# Design review: a nanobody against a PemK/MazF family toxin

The starting design is a 119-residue nanobody (VHH) that the prediction cannot place reliably on its target, a bacterial PemK/MazF family toxin from a type II toxin-antitoxin system. All structures and binding effects described here are computed, not measured.

Target sequence: MGNPKPVRSEVWLIDFGIAAKVRPALVVSEPYGDEDRALIGVIPHTTSIRGSQYEIQIDLPFLKRKGAFLLQGFVTVPPPYFVKKLGMLSESQMKLIENGLKDWLRL

Starting nanobody: QVKLQESGGGLVQPGGSLRLSCASSVPISSFDIMGWYRQAPGKQRELVAGIIIDYSTEYADSVKGRFTISRDDAKNTVFLQMNSLTTEDTAVYYCNAEKYRFGREYDYWGQGTQVTVSS

Predicted structure:
């Protein structure tokens, strides 16, 4: 089986290593080319809601547990750690994430 | 040592139902994915149903609407409810559990239970 090719707006189950359990995360980065590092920018999903402005709650039919995409959890992940595609966000849902990232990072 | 034990297989007439159980020697919450696979003679093993613990379920197209995967954490058991069975469902059914750590996949398999659909 070849390496997975996650695309922006897809939600994948991702292996975040020993310290973190496998959990869903949203791909937010653009595809990399041959001169780039093979790293994919993702926003993890969390069920541990604190009420932060950087927790973006989106109802998705393929996620049974209520939770939020935690913008402050942004991390890059190499392709071998992507386990399974779960679904995609709509354009309007992606806009919520993009607006939150703009606010968080003052872009 | 992780052990998975299937039960509930047997002989059933077309249109009948069976419920398979997969008991785990460890808490099922310790796995990331659990599922059922089946293999008929001369065919490749295929995914029947899977559950990503606490997040989602998936089904092979051939069983959608007829089969249901579920779990009982208190019993450390995953179930496969099989309804409206046909002869095409005849196979050995295997329980599978998967765990991922630092890109390493750990797979656990039961011994399998035979399901035979015959009139």
């Amino acid at each position: 089986m070849g390496n997975p090719k996650p695309v922006r707006s897809e939600v994948w189950l991702i292996d975040f290593g020993i310290a973190a359990k496998v959990r869903p995360a949203l791909v937010v980065s653009e595809p990399y080319g041959d001169e780039d590092r093979a790293l994919i920018g993702v926003i993890p999903h969390t069920t541990s809601i604190r009420g932060s402005q950087y927790e973006i709650q989106i109802d998705l039919p393929f996620l049974k547990r209520k939770g939020a995409f935690l913008l402050q959890g942004f991390v890059t992940v190499p392709p071998p750690y992507f386990v399974k595609k779960l679904g995609m966000l709509s354009e309007s849902q992606m806009k919520l994430i993009e607006n939150g990232l703009k606010d968080w990072l003052r872009l | 040592q992780v052990k998975l034990q299937e039960s509930g297989g047997g002989l059933v007439q077309p249109g009948g139902s069976l419920r398979l159980s997969c008991a785990s020697s460890v808490p099922i919450s310790s796995f990331d994915i659990m599922g059922w696979y089946r293999q008929a003679p001369g065919k490749q093993r295929e995914l029947v149903a899977g559950i990503i613990i606490d997040y989602s379920t998936e089904y092979a197209d051939s069983v959608k609407g007829r089969f249901t995967i579920s779990r009982d954490d208190a019993k450390n058991t995953v179930f496969l409810q099989m309804n409206s069975l046909t002869t095409e469902d005849t196979a050995v059914y295997y329980c599978n559990a998967e765990k991922y750590r630092f890109g390493r996949e750990y797979d656990y398999w039961g011994q399998g239970t035979q399901v035979t659909v015959s009139s």

Numbering runs sequentially along each chain and follows no antibody scheme. Toxin residues are marked as the target's, and all others are the nanobody's. Each step applies one or more swaps to the reference, meaning the best design so far.

## 1. D32S, D54E, Y55M and F102Y

These swaps span all three binding loops: D32S in CDR1, D54E and Y55M in CDR2, and F102Y in CDR3. With no settled pose, the old residues have no known partners. For this binder, the combination is predicted to hinder binding. The variant is also unplaced, and no single swap can be blamed.

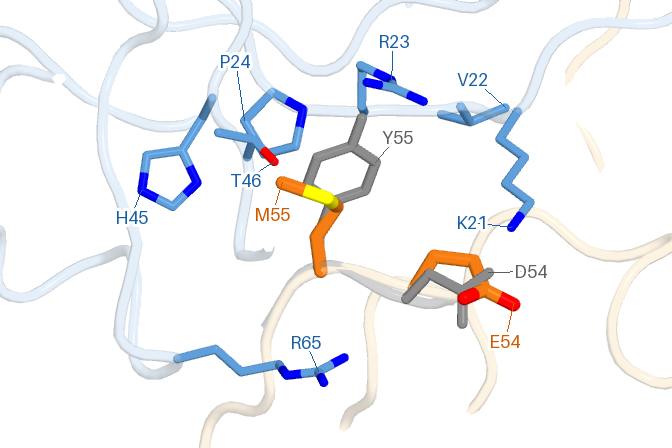
Y55M and D54E near target P24, H45 and R65, with the old binder laid onto the new pose, old side chains in gray, new ones in orange and target residues in blue. Throughout, dashed lines are the polar contacts of just the one model drawn; the text follows the consensus of the predictions, so the two can differ.

## 2. G103D

G103D puts an acid in place of a CDR3 glycine whose contacts are unknown. The computed verdict is detrimental. There is still no reliable pose to explain the result, and the starting design remains the reference.

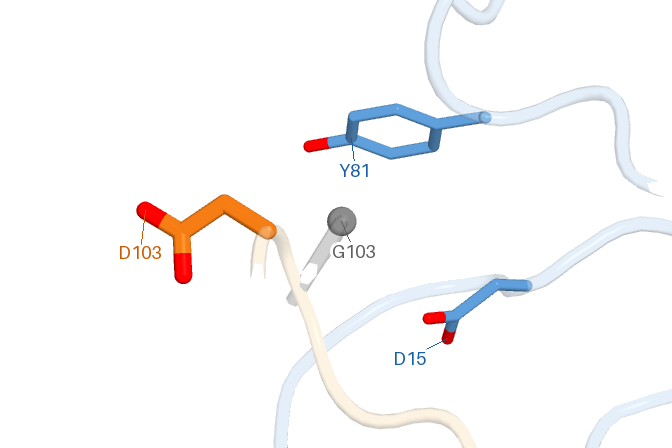
G103D with target D15 and Y81.

## 3. G103M

The same glycine becomes a flexible, uncharged methionine. Taken on its own, G103M appears to disfavor binding in the model, and the pose stays unresolved. Since a charged and a nonpolar side chain both fare worse, glycine itself may matter here.

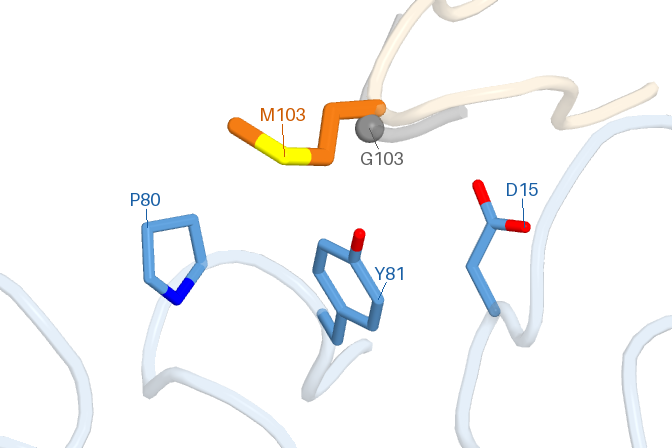
G103M with target D15, P80 and Y81.

## 4. Y55W

Y55W enlarges an aromatic residue in CDR2 that has no established contacts. The swap seems to enhance predicted affinity and gives the new reference.

The nanobody now has a defined pose. W55 rests against target P24, H45, T47 and R65, and its backbone forms a hydrogen bond with that of target K64. The broad indole probably bridges these strand and loop residues better than tyrosine can, anchoring CDR2.

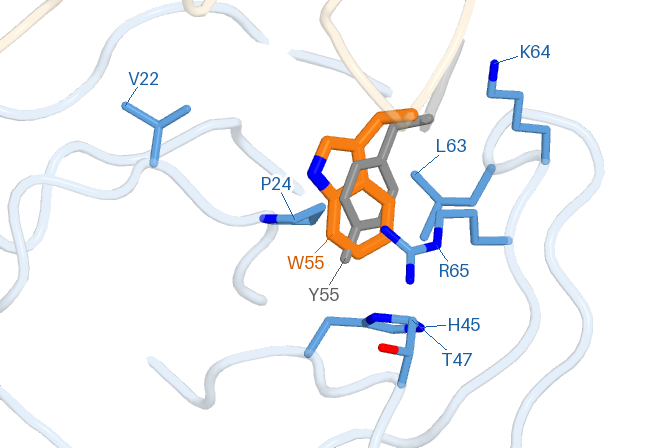
Y55W among target P24, H45, T47, K64 and R65.

## 5. I33T

I33, in CDR1, lies against L13 on a target strand. Threonine keeps the branched shape but is smaller and polar. For this binder, I33T is predicted to hinder binding severely. The pose becomes uncertain again, plausibly because a hydroxyl is a poor partner for leucine, and I33 stays.

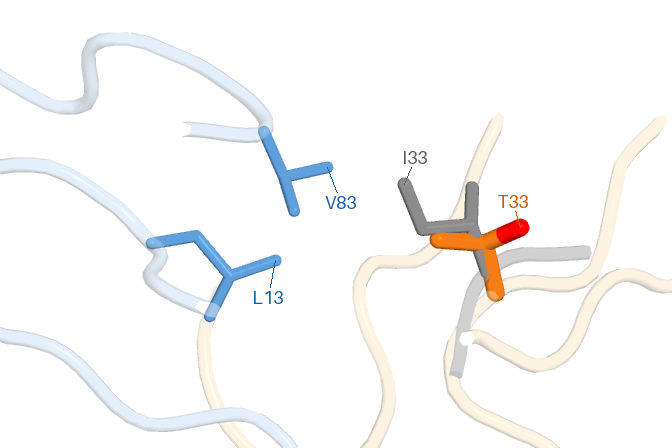
I33T with target L13 and V83.

## 6. S56M

S56M lengthens a CDR2 residue that only grazes target F62 and K64. The computed verdict is beneficial, and M56 joins the reference.

Methionine reaches target L86, while neighboring W55 picks up target L63. In CDR3, Y100 loses its contact with target D15. The added hydrophobic packing around CDR2 likely outweighs that loss.

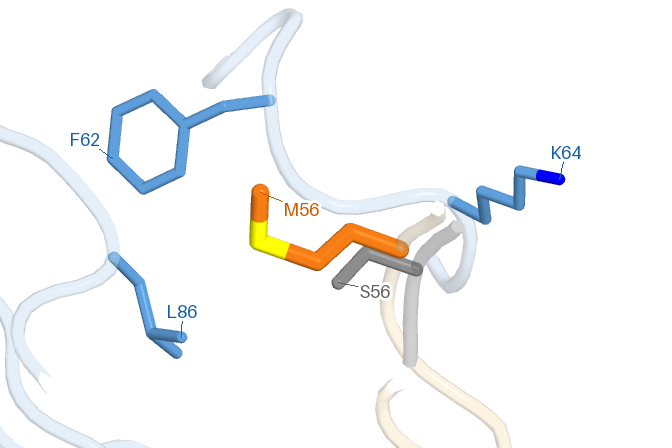
S56M with target F62, K64 and L86.

## 7. G103I

In the current pose, the backbone of G103 makes a hydrogen bond to target D15. The swap adds a bulky, branched side chain. Taken on its own, G103I appears to strongly disfavor binding in the model.

I103 keeps the bond and adds packing against target P80 and Y81, so the contacts do not explain the drop. The loop may need backbone freedom that only glycine offers, which would also fit steps 2 and 3.

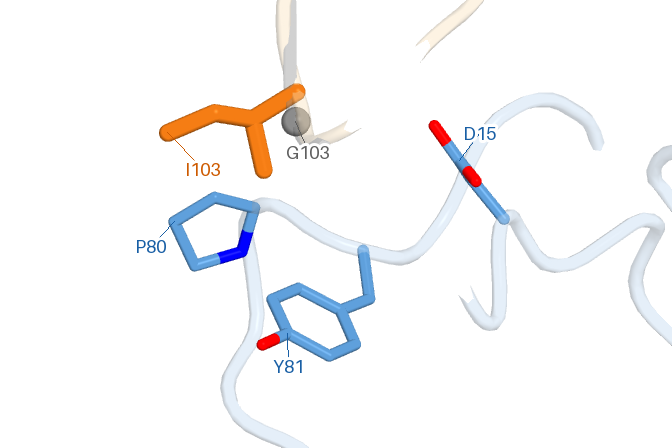
G103I with target D15, P80 and Y81.

## 8. I52D

I52, in CDR2, sits against the target's strand residues L13 and K84. The swap replaces it with a short acid. I52D seems to diminish predicted affinity sharply, and no dependable pose remains. Although aspartate could in principle pair with lysine, the site probably needs nonpolar cover for the leucine and the lysine's hydrocarbon stem.

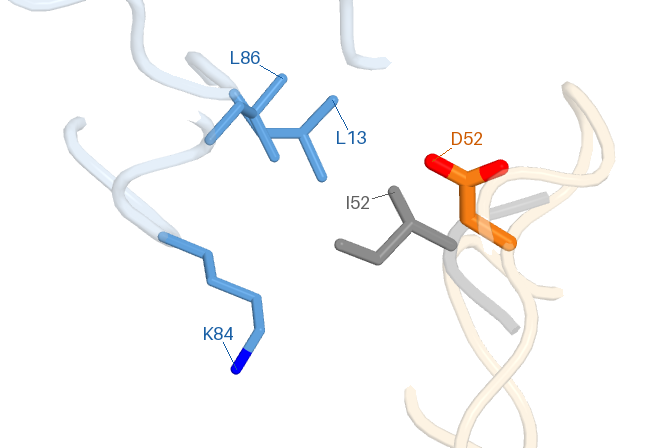
I52D laid onto the earlier design's pose, near target L13, K84 and L86.

## 9. I52R

The same isoleucine, against target L13 and K84, now becomes a long, basic arginine. For this binder, I52R is expected to hinder binding severely. The pose is again lost. With both charges faring badly, the likely requirement is a compact hydrophobic side chain, and I52 is retained.

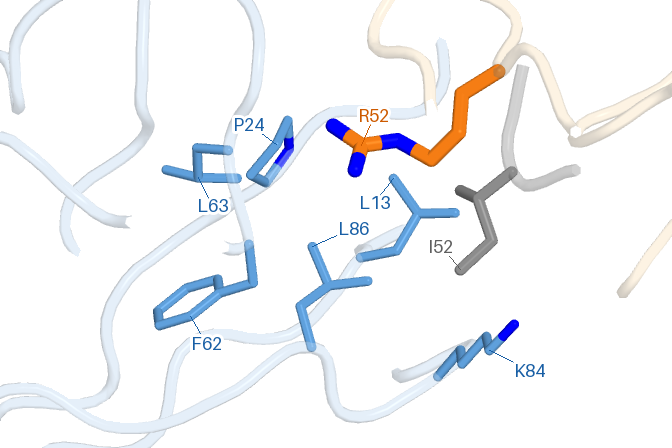
I52R with target L13, F62, K84 and L86.

## 10. W55F

W55 contacts target P24, H45, L63 and R65 and bonds to the backbone of target K64. Phenylalanine is a smaller aromatic. The computed verdict on W55F is strongly detrimental.

F55 keeps the backbone bond and target P24, and gains target R23, but no longer packs against target H45, L63 or R65. As with the original tyrosine, a single ring appears too small to span the site.

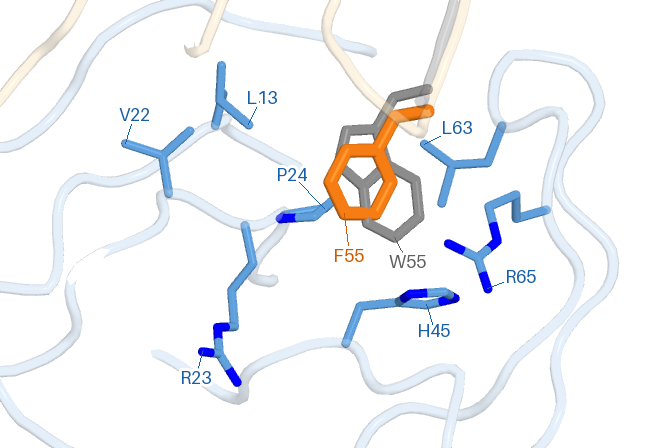
W55F among target R23, P24, H45, L63 and R65.

## 11. F102G

F102, in CDR3, packs against the target's loop residues G17 and I18, while its backbone forms hydrogen bonds to target D15 and Y81. The swap removes the side chain. Taken on its own, F102G appears to favor binding in the model, and it is carried forward.

G102 gives up the packing and keeps the hydrogen bonds. The contacts alone do not account for the gain, but a more flexible loop may make those bonds with less strain.

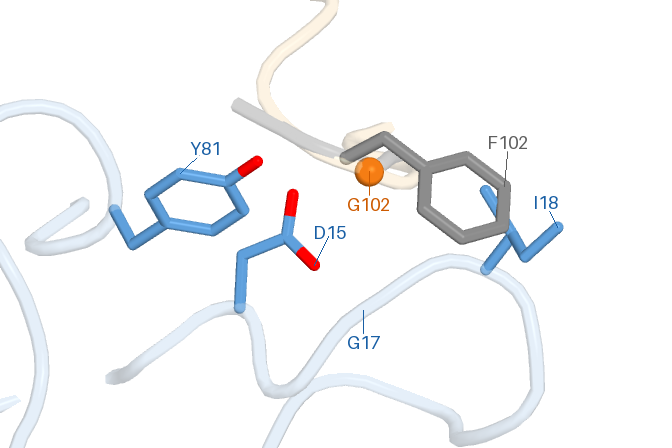
F102G with target D15, G17, I18 and Y81.

## 12. I28V

I28V trims a CDR1 residue that has no persistent contact with the target. The swap seems to leave predicted affinity intact. V28 likewise stays off the target, which probably explains the indifference, although the G102 bond to target Y81 drops out. The reference keeps I28.

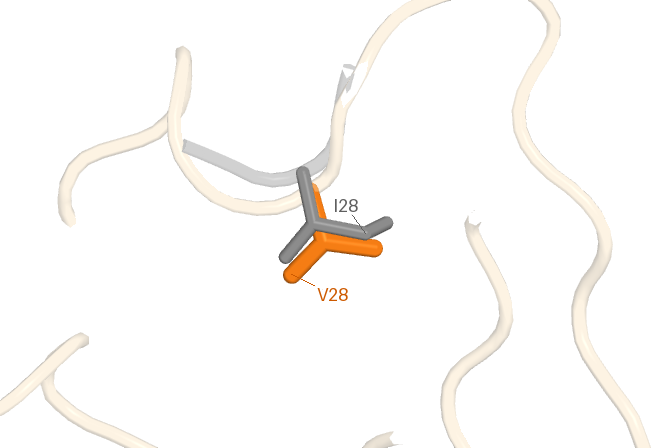
I28V, with no target residue close enough to be drawn.

## 13. D54E

D54, in CDR2, leans on target R65. Glutamate carries the same charge on a longer arm. For this binder, D54E is predicted to hinder binding severely.

E54 only brushes target R65. Next door, W55 loses target P24 and H45 and its backbone bond to target K64, while I53 gains target P24 and M56 gains target L63. In this sequence context, the longer acid seems to shift CDR2 and unseat the tryptophan. D54 stays.

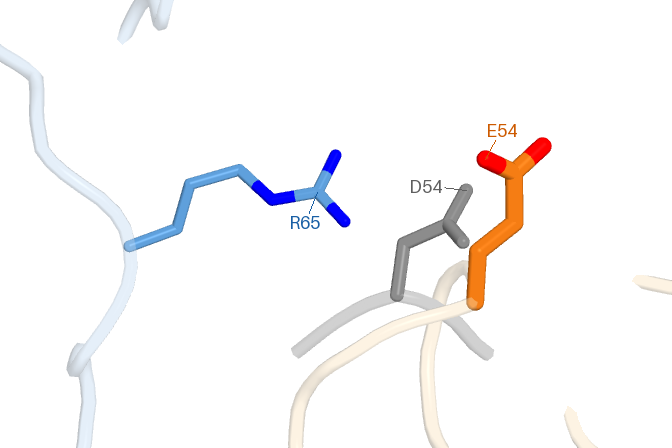
D54E with target R65.

## 14. I53G, D54E, Y100F and E105K

I53 in CDR2 and E105 in CDR3 have no lasting target contacts, D54 leans on target R65, and Y100 rests on target V83. With all four swapped, the computed verdict is beneficial, and the set enters the reference.

E54 now packs against target R65 and forms a salt bridge with it. F100 touches target D15 as well as V83, and R101 gains target I18, while I52 loses target L13. G53 and K105 stay off the target. No swap can be credited individually, but D54E evidently depends on its context. Perhaps the adjacent glycine lets CDR2 accommodate glutamate without displacing W55.

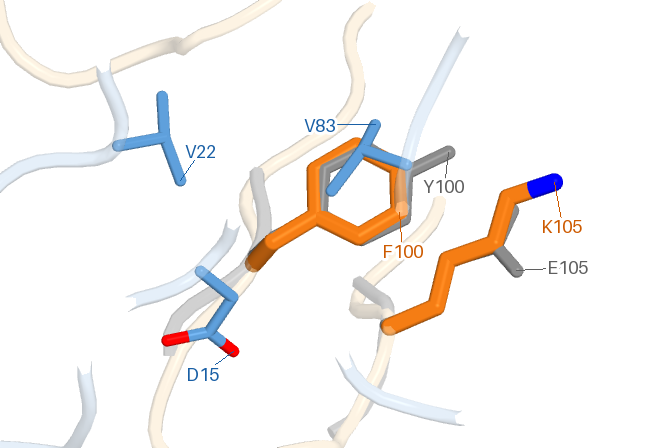
Y100F and E105K, with target D15, V22 and V83.

## 15. S29N, E58N, R101Y and G103E

S29, in CDR1, skims target K21, and E58, in CDR2, forms a salt bridge with target K84. R101 and G103 both bond to target D15 through their backbones, and R101 also packs against target I18. Taken together, the four swaps appear to strongly disfavor binding in the model.

The variant cannot be placed reliably and is dropped. Removing the acid that pairs with target K84, adding one near target D15 and giving up G103 could each contribute, but their effects cannot be separated.

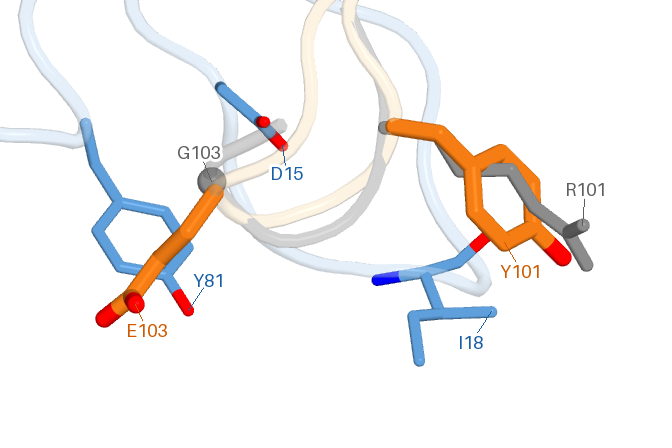
G103E and R101Y laid onto the earlier design's pose, near target D15, I18 and Y81.

## 16. I52Q, W55Y, F100E and G102M

I52 lies against target K84, and W55 fills its site between target P24, H45, T47, L63 and R65. F100 covers target D15 and V83, and the G102 backbone bonds to target D15 and Y81. The four swaps seem to diminish predicted affinity sharply, leaving no settled pose.

None is isolated here, though earlier steps argue against a polar residue at 52, a smaller ring at 55 and bulk at 102. E100 might also repel target D15. The reference stands.

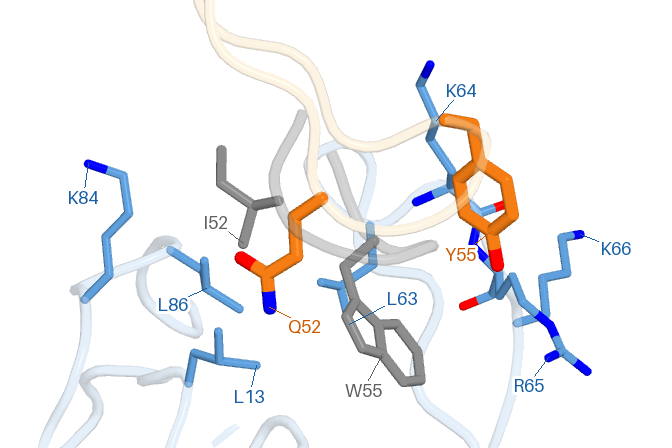
W55Y and I52Q laid onto the earlier design's pose, near target L13, L63, R65 and K84.

## 17. G103M

The swap from step 3 returns, now on a reference in which the G103 backbone bonds to target D15. For this binder, G103M is predicted to hinder binding.

M103 keeps that bond and packs against target P80 and Y81, but G102 loses its bond to target Y81. As with isoleucine, the extra packing brings no net benefit, which again suggests that the loop's shape depends on glycine.

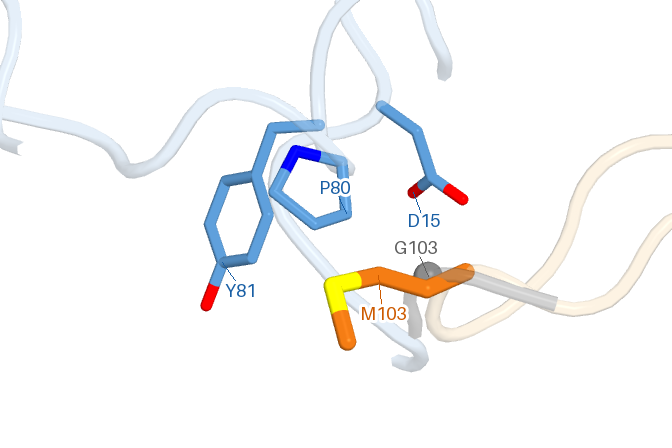
G103M with target D15, P80 and Y81.

## 18. F100Y

F100 packs against target D15 and V83, and the swap restores the original tyrosine. The computed verdict is inconsequential. Y100 makes the same contacts, so the ring probably matters more than the hydroxyl, and Y100F is unlikely to explain the gain in step 14. F100 stays.

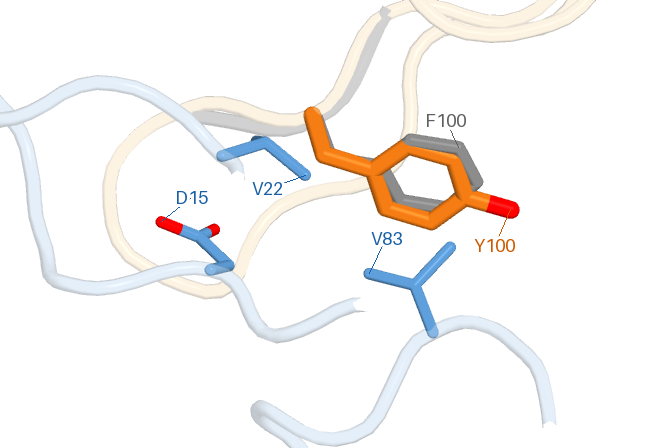
F100Y with target D15, V22 and V83.

## The best design and what the target wants

The best design is the one from step 14, which differs from the start by I53G, D54E, Y55W, S56M, Y100F, F102G and E105K. It is predicted to bind far better than the starting nanobody, with a moderately confident interface.

Final nanobody: QVKLQESGGGLVQPGGSLRLSCASSVPISSFDIMGWYRQAPGKQRELVAGIIGEWMTEYADSVKGRFTISRDDAKNTVFLQMNSLTTEDTAVYYCNAEKFRGGRKYDYWGQGTQVTVSS

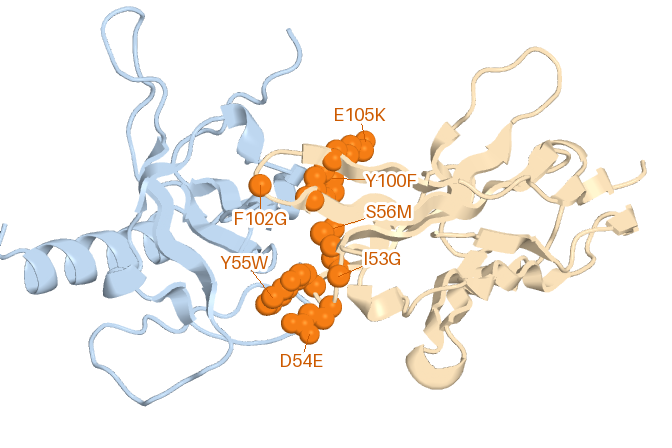
The whole final complex, with the target in pale blue, the binder in pale orange and the side chains that differ from the start as orange spheres.

In CDR2, the predictions favor tryptophan at 55, spanning target P24, H45, T47, L63 and R65 and bonding to the backbone of target K64. They favor hydrophobic support on either side, from I52 against target K84 and M56 against target L86. E54 and E58 form salt bridges with target R65 and K84, though E54 is favored only alongside the other swaps of step 14, and E58 is never tested alone.

In CDR3, the predictions favor backbone contact over bulk. The backbones of R101, G102 and G103 all bond to target D15, with G102 also reaching target Y81, and glycine is preferred at both 102 and 103. R101 packs against target I18, and either phenylalanine or tyrosine at 100 covers target D15 and V83. In CDR1, D32 touches target V22, and isoleucine is favored over threonine at 33.

The changes to avoid, on these predictions, are a smaller ring at 55, a charge at 52, a polar residue at 33 and a side chain at 103, even one that adds contacts.